User: Which surface of this Actinomycetes MarR-family transcriptional regulator does the nanobody cover?

Target: MGGGESRGSQLLPVLSQLVRFLRELEGPDNPSSVALSVLRLLDDDGPGRVTDLARLTRASQPGMTQLIGRLEKSGLVRRVPDPTDGRGVLVEVTQEGRELRARTYAHYAATLDQLFDRLSPEDGDAILRAVPALVRLAEAGQVGSGGEVGSQPEQLKTSP

Starting nanobody: QVQLVESGGGMVQPGGSLRLSCAASGFTFSNYTMSWVRRAPGKGPEWVSVILENSDSTSYADSVEGRFTISRDNAKNTLYLQMNSLKPEDTALYYCARTIFLYHGMRVYWGQGTQVTVSS

Co-folded model of the target and the binder:
Amino acid sequence: MGGGESRGSQLLPVLSQLVRFLRELEGPDNPSSVALSVLRLLDDDGPGRVTDLARLTRASQPGMTQLIGRLEKSGLVRRVPDPTDGRGVLVEVTQEGRELRARTYAHYAATLDQLFDRLSPEDGDAILRAVPALVRLAEAGQVGSGGEVGSQPEQLKTSP
Amino acid sequence: QVQLVESGGGMVQPGGSLRLSCAASGFTFSNYTMSWVRRAPGKGPEWVSVILENSDSTSYADSVEGRFTISRDNAKNTLYLQMNSLKPEDTALYYCARTIFLYHGMRVYWGQGTQVTVSS
Repeated sequence: MGGGESRGSQLLPVLSQLVRFLRELEGPDNPSSVALSVLRLLDDDGPGRVTDLARLTRASQPGMTQLIGRLEKSGLVRRVPDPTDGRGVLVEVTQEGRELRARTYAHYAATLDQLFDRLSPEDGDAILRAVPALVRLAEAGQVGSGGEVGSQPEQLKTSP
Repeated sequence: QVQLVESGGGMVQPGGSLRLSCAASGFTFSNYTMSWVRRAPGKGPEWVSVILENSDSTSYADSVEGRFTISRDNAKNTLYLQMNSLKPEDTALYYCARTIFLYHGMRVYWGQGTQVTVSS
């Protein structure tokens, strides 16, 4: 019962180790998490400007420009003219970019499934039952930081 | 062109019930975690409930647990919130939300909301 440790103190070491594990899946031969986020945003939202992609992924604009160049060279995205700005360009995901993201996520999910296979059914079920609460925890963290609102400009862009 | 359109709000007396609906279009609804968020007058957003892609994985804020039920019909691309035993504190603008988790944050897509007013 409320011994010497808070819930945050109990969770933090475990969460830190899980984050480290997931980052090791990013090795030199796999797309970075930022690259995967870019591909997902382009697939979900359609073509986007480099400045918007940088903002949404919390990357610098020069870093995003370099990333987009690498993704284009690899055939994962392409630049297309911006119909609303005669000198602007948009970035769009290619079919190969969508497929790479899908394969990479499937690989990471399968790796986690192998870890679940080492747990008892009771422990695996307990973790899965917690997932919706973990989503709400993550969402609560974003509200306190002024989380991104994206479907329409100005729709819910207020701070508390 | 993601669209989320909430409906079903209205005025109700304390203890009453309402069912909110959210019609989704422009994306593959069954692939996404969905949430209900509310904003009471003068307050910031409160994440009321979440439902994962499978309909059995849900979570609720303490303030509504036992009274509200989130559900989804993936065939109709519709998210629901059944609200029972309503209280004046539940008065708010209720939004349907799709959340995408990114490396350094998340992106939330909102509808325009539907107003729920519990007689004050």

Advisor: Mainly two helical patches, target Ser33 to Asp45 and Val131 to Val143. CDR3 reaches both, while CDR2 and the framework lie against the second. Numbering is sequential along each chain. All structures and outcomes here are computed, and only experiments could confirm them.

User: The first trial puts phenylalanine in place of binder Arg98, lysine in place of Arg107 and leucine in place of Val108. What happens?

Advisor: Arg98 forms a salt bridge with target Asp45, Arg107 rests against target Leu56, and Val108 grazes the target's tail. The variant ranks far worse than the start, with no reliable pose. Losing the salt bridge may contribute.

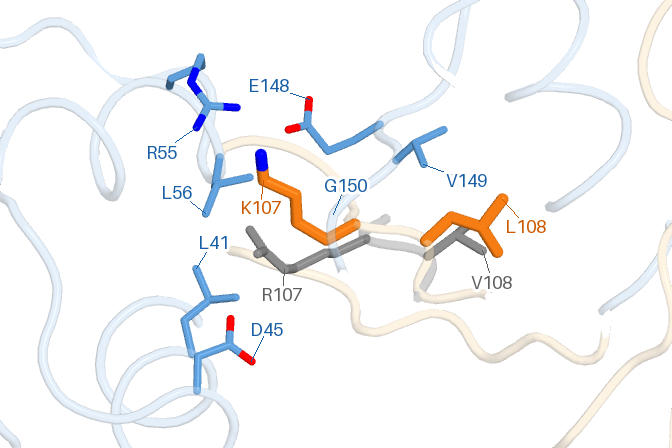
Lysine at 107 and leucine at 108 near target Leu56 and Val149, with old side chains gray, new ones orange and target residues blue. These views use one predicted model apiece and draw its polar contacts as dashes; a bond that most other predictions lack is treated as absent in the text.

User: What about asparagine in place of Arg98, phenylalanine in place of Tyr103, arginine in place of Val108 and histidine in place of Tyr109?

Advisor: Tyr103 touches target Ser33 and Ser37, while Arg98 and Tyr109 both hold target Asp45. The set is computed to be highly unfavorable. No clear pose emerges, possibly because Asp45 loses both partners.

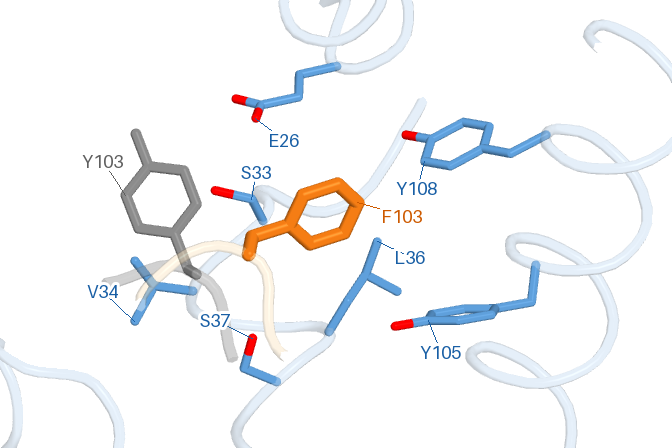
Phenylalanine in place of Tyr103, near target Ser33, Leu36 and Ser37.

User: And asparagine in place of both Tyr103 and Gly105, with tyrosine in place of Arg107?

Advisor: Gly105 has no stable contact, while the others meet target Ser33, Ser37 and Leu56. This is predicted to be very damaging. Placement becomes uncertain, perhaps through losing the ring at 103 or glycine's flexibility.

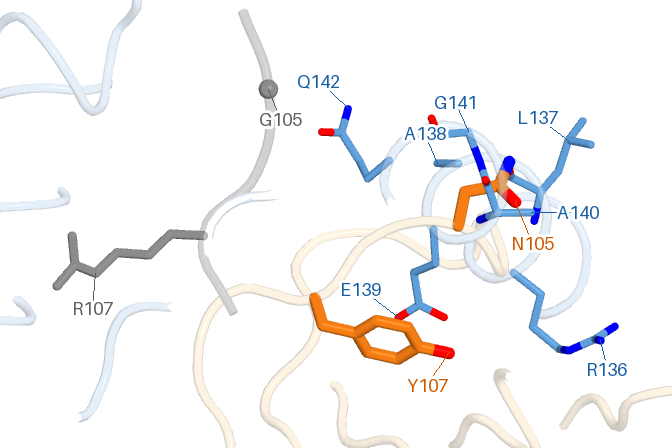
Tyrosine at 107 and asparagine at 105, with target Arg136 through Gln142.

User: How about lysine in place of Thr28, leucine in place of Ile100 and asparagine in place of His104?

Advisor: Thr28 lacks a steady partner, Ile100 lies against target Arg40 and Asp44, and His104 against target Val34. The variant ranks better and becomes the current lead. Lys28 brushes Asp44, Leu100 keeps Arg40, and Asn104 hydrogen-bonds to target Ser37 and the Thr57 backbone. Those bonds plausibly help, though no substitution is isolated.

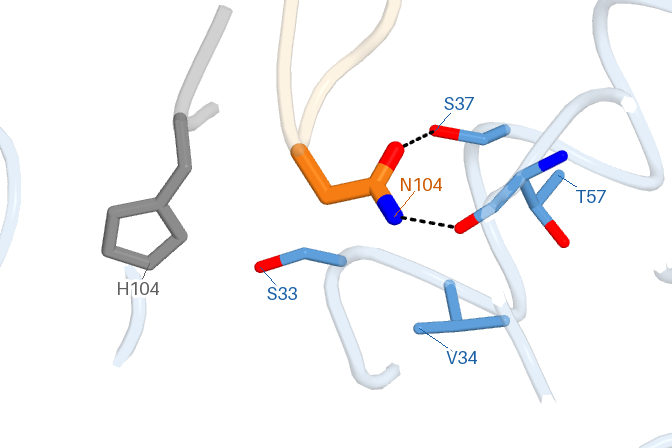
Asparagine in place of His104, among target Ser33, Val34, Ser37 and Thr57.

User: What of aspartate in place of Thr58, glycine in place of Ser59, histidine in place of Tyr103 and serine in place of Arg107?

Advisor: Thr58 skims target Pro132, Ser59 bonds to target Arg136, Tyr103 covers target Ser33 and Leu36, and Arg107 bonds to the target's Leu56 backbone. This is predicted to bind far worse than the current lead. It has no dependable pose, perhaps because both patches are disturbed.

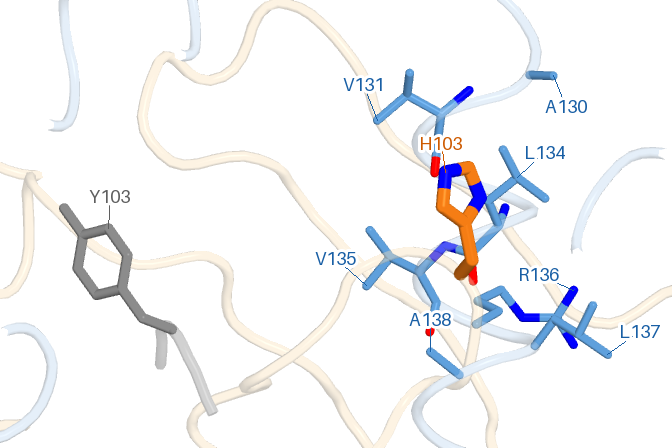
Histidine in place of Tyr103, with target Ala130 through Ala138.

User: Suppose threonine goes in place of Ser57, proline in place of Asn104 and tyrosine in place of Met106?

Advisor: Ser57 grazes target Pro132, Asn104 holds target Ser37, and Met106 spans target Ala138, Glu139 and Gln142. The result ranks far worse, without a settled pose. Proline lacks asparagine's hydrogen-bond donors, and tyrosine may be too bulky.

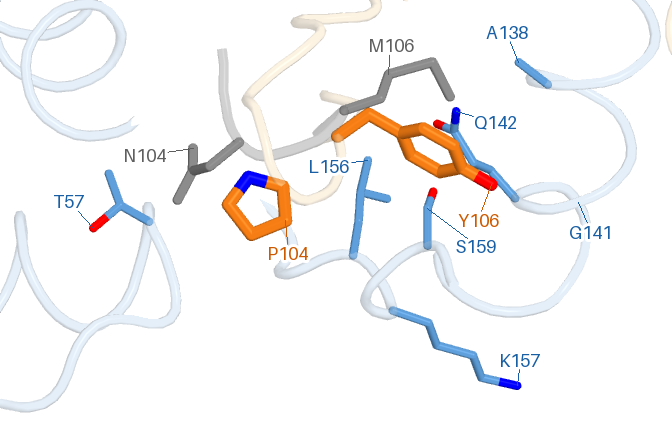
Tyrosine at 106 and proline at 104, with target Thr57, Ala138 and Gln142.

User: And serine in place of Tyr32, isoleucine in place of Ser57, histidine in place of Asn104 and phenylalanine in place of Met106?

Advisor: Tyr32 hydrogen-bonds to target Asp44 and Asp45; the others sit as just described. The set is predicted to be tolerated, ranking about level, so the current lead stays. Ser32 loses contact, but His104 bonds to target Ser37 and Thr57, and Phe106 meets target Ala138 and Gln142. The pose shifts, pairing binder Glu53 with target Arg40, which may compensate.

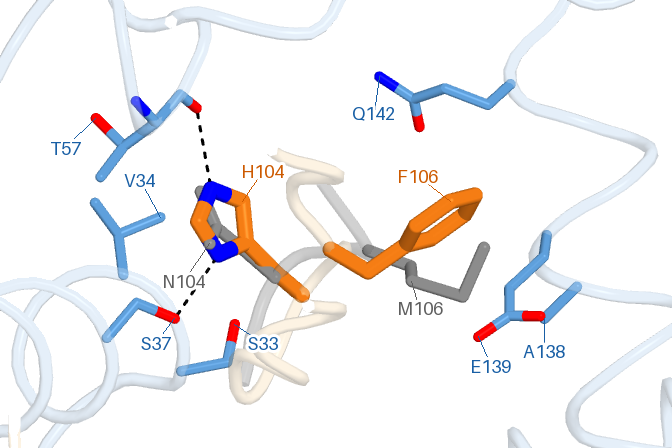
Histidine at 104 and phenylalanine at 106, near target Ser37, Thr57 and Gln142.

User: What about leucine in place of Asn104, tyrosine in place of Arg107 and asparagine in place of Tyr109?

Advisor: Asn104 and Arg107 bond to the target backbone at Thr57 and Leu56, while Tyr109 now only skims the tail. This is computed to be strongly unfavorable. The pose is unresolved, possibly because those bonds are lost.

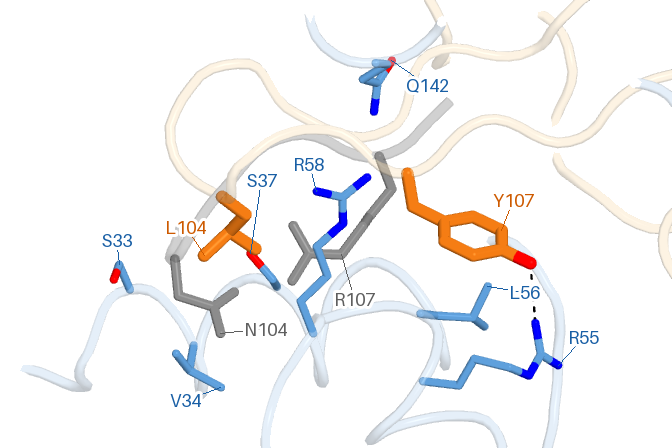
Leucine at 104 and tyrosine at 107, with target Ser37, Leu56 and Arg58.

User: How do isoleucine in place of binder Thr33, methionine in place of Ser57 and glutamine in place of Leu102 fare?

Advisor: Thr33 and Ser57 make only glancing contacts, whereas Leu102 nestles against target Ser37 and Leu41. The variant ranks worse. Ile33 settles on target Val135 and Met57 on target Leu128 and Pro132, but Gln102 loses Leu41. That hydrophobic loss may outweigh the gains.

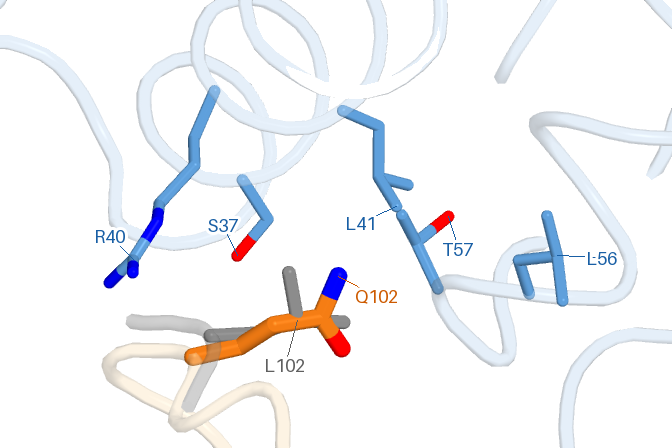
Glutamine in place of Leu102, near target Ser37, Arg40 and Leu41.

User: And serine in place of Tyr32, threonine in place of Ser57, arginine in place of Asn104 and alanine in place of Met106?

Advisor: The old residues reach target Asp44, Pro132, Ser37 and Ala138, respectively. Binding is predicted to be worse. In a shifted pose, Arg104 moves to target Arg58 and Ala106 makes only a backbone bond to target Gln142. Binder Trp47 also loses contacts, suggesting a poorer overall fit.

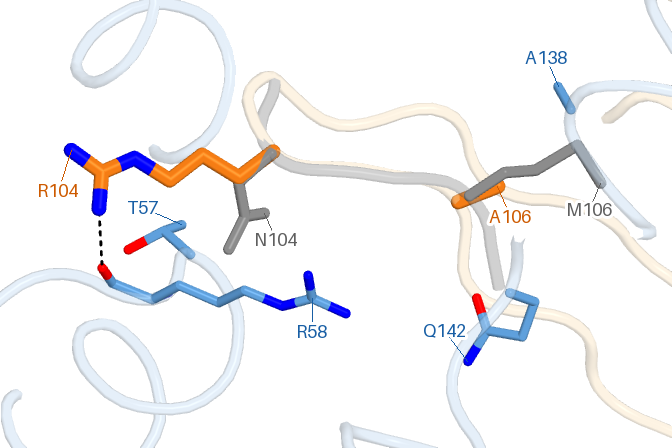
Arginine at 104 and alanine at 106, with target Arg58 and Gln142.

User: What follows from phenylalanine in place of Ser59, asparagine in place of Thr99 and leucine in place of Asn104?

Advisor: The originals hydrogen-bond to target Arg136, Glu139 and Ser37, respectively. The change is predicted to be severely damaging, leaving no convincing pose. Nonpolar side chains at 59 and 104 probably suit these polar partners poorly.

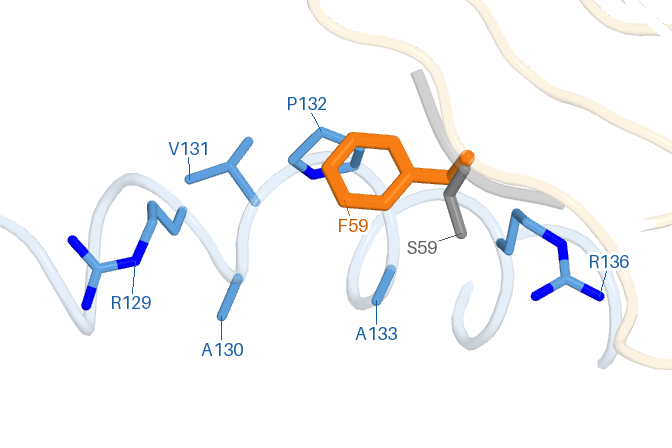
Phenylalanine in place of Ser59, near target Pro132 and Arg136.

User: How about aspartate in place of Tyr32, leucine in place of Met106 and isoleucine in place of Val108?

Advisor: Tyr32 holds target Asp44 and Asp45, Met106 lies across target Ala138, Glu139 and Gln142, and Val108 hardly reaches Gln142. The set is computed to be favorable and becomes the current lead. Asp32 forms a salt bridge with target Arg40, despite nearby Asp44. Leu106 keeps Ala138 and Gln142, while Ile108 presses on Glu139 and Gln142. Charge pairing, fuller packing or both may help.

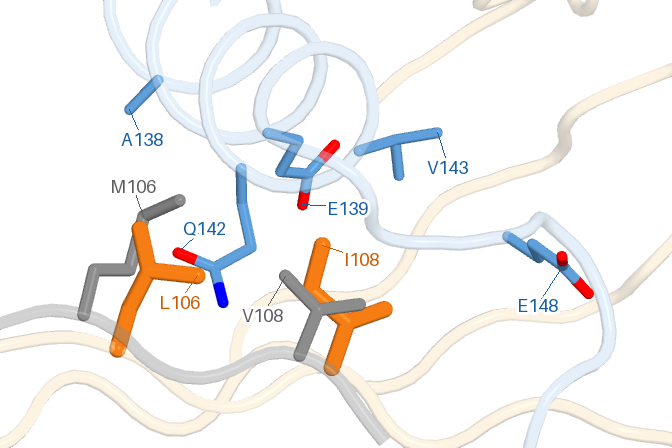
Isoleucine at 108 and leucine at 106, beside target Ala138, Glu139 and Gln142.

User: And threonine in place of Lys28, isoleucine in place of Leu100, histidine in place of Asn104 and methionine in place of Leu106?

Advisor: Lys28 now pairs with target Asp43, Leu100 touches target Arg40 and Leu41, and Asn104 and Leu106 hold target Ser37 and Ala138. Restoring these starting residues ranks worse. Met106 regains target Glu139, but the salt bridge, the Leu41 contact and the hydrogen bonds at 104 disappear, which likely costs more.

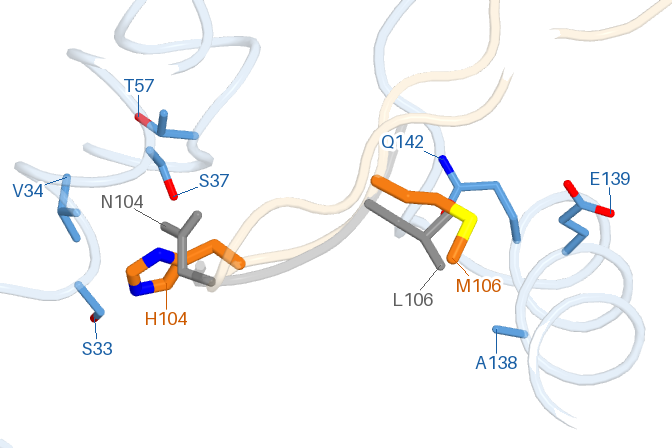
Histidine at 104 and methionine at 106, with target Ser37, Thr57 and Glu139.

User: What about serine in place of Asp32, isoleucine in place of Thr33, glycine in place of Ser55 and phenylalanine in place of Tyr103?

Advisor: Asp32 pairs with target Arg40, Thr33 brushes target Val135, Ser55 has no regular partner, and Tyr103 lies against target Ser33, Leu36, Arg101 and Tyr108. This variant is predicted to bind better and becomes the current lead. Ser32 and Gly55 make no lasting contact, Ile33 rests on Val135, and Phe103 keeps all but Arg101. Binder Arg39 also gains bonds to the target's tail. Hydrophobic packing may help, although Ile33 and Phe103 each appear in earlier losing sets.

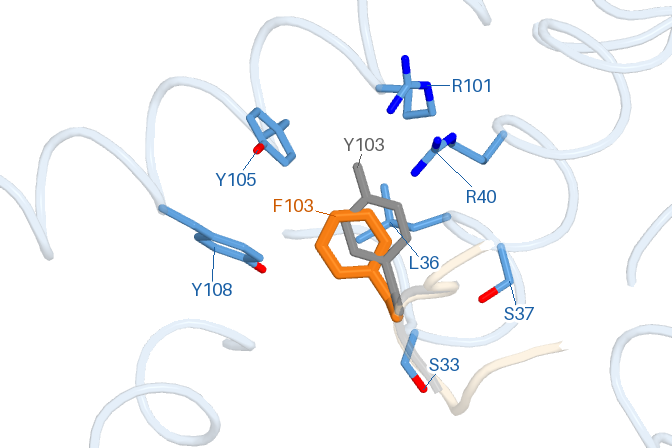
Phenylalanine in place of Tyr103, among target Ser33, Leu36 and Tyr108.

User: And histidine in place of Phe27, glutamate in place of Thr99 and tyrosine in place of Leu106?

Advisor: Phe27 grazes target Asp44 and Asp45, Thr99 bonds to target Glu139, and Leu106 meets target Ala138 and Gln142. The variant ranks far worse and cannot be placed reliably. Glutamate may repel Glu139, and tyrosine may crowd the helix.

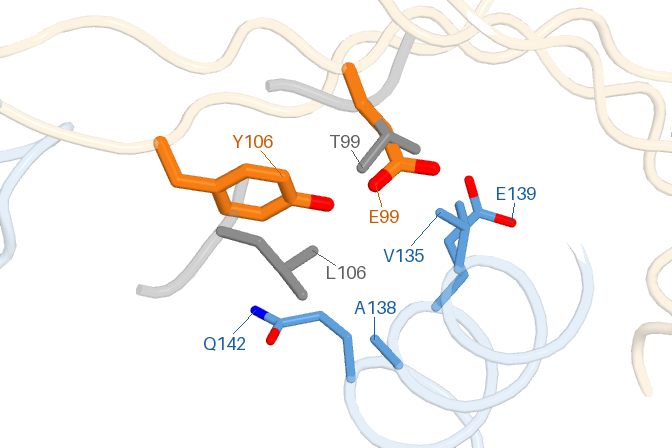
Tyrosine at 106 and glutamate at 99, near target Ala138, Glu139 and Gln142.

User: Which design is best overall?

Advisor: The current lead, from the trial combining Ser32, Ile33, Gly55 and Phe103. It also carries Lys28, Leu100, Asn104, Leu106 and Ile108, and ranks far better than the start, with a confidently predicted interface.

Its sequence: QVQLVESGGGMVQPGGSLRLSCAASGFKFSNSIMSWVRRAPGKGPEWVSVILENGDSTSYADSVEGRFTISRDNAKNTLYLQMNSLKPEDTALYYCARTLFLFNGLRIYWGQGTQVTVSS

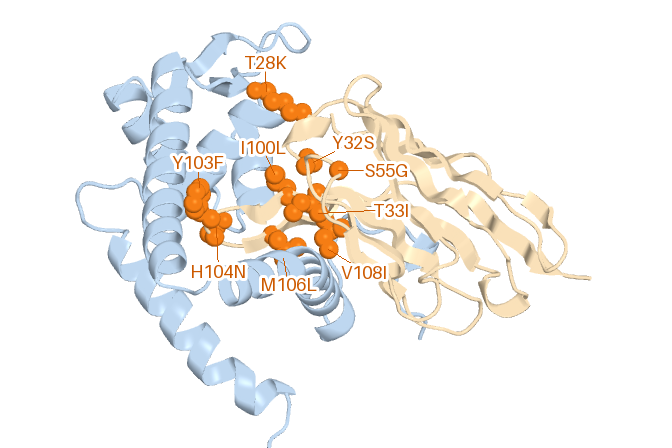
The final complex, target pale blue and binder pale orange, with side chains that differ from the start as orange spheres.

User: What does this target want from a binder?

Advisor: On the first patch, the predictions favor leucines at binder 100 and 102 against target Arg40 and Leu41, an aromatic ring at 103 against target Leu36, and asparagine at 104 bonding to target Ser37 and Thr57. Binder Lys28 and Arg98 complement target Asp43 and Asp45, while binder Arg107 holds the target's Leu56 backbone.

On the second, they favor hydrophobic binder residues Ile33, Phe101, Leu106 and Ile108 along target Val135 to Gln142. Small hydroxyl side chains supply hydrogen bonds, from binder Ser35 and Thr99 to target Glu139 and from binder Ser59 to target Arg136.

They disfavor sets that remove Arg98 or Arg107, replace Thr99, put glutamine at 102 or asparagine or histidine at 103, place leucine, proline or arginine at 104, or bring tyrosine to 106. Because the substitutions come in groups, each single-position preference remains an inference.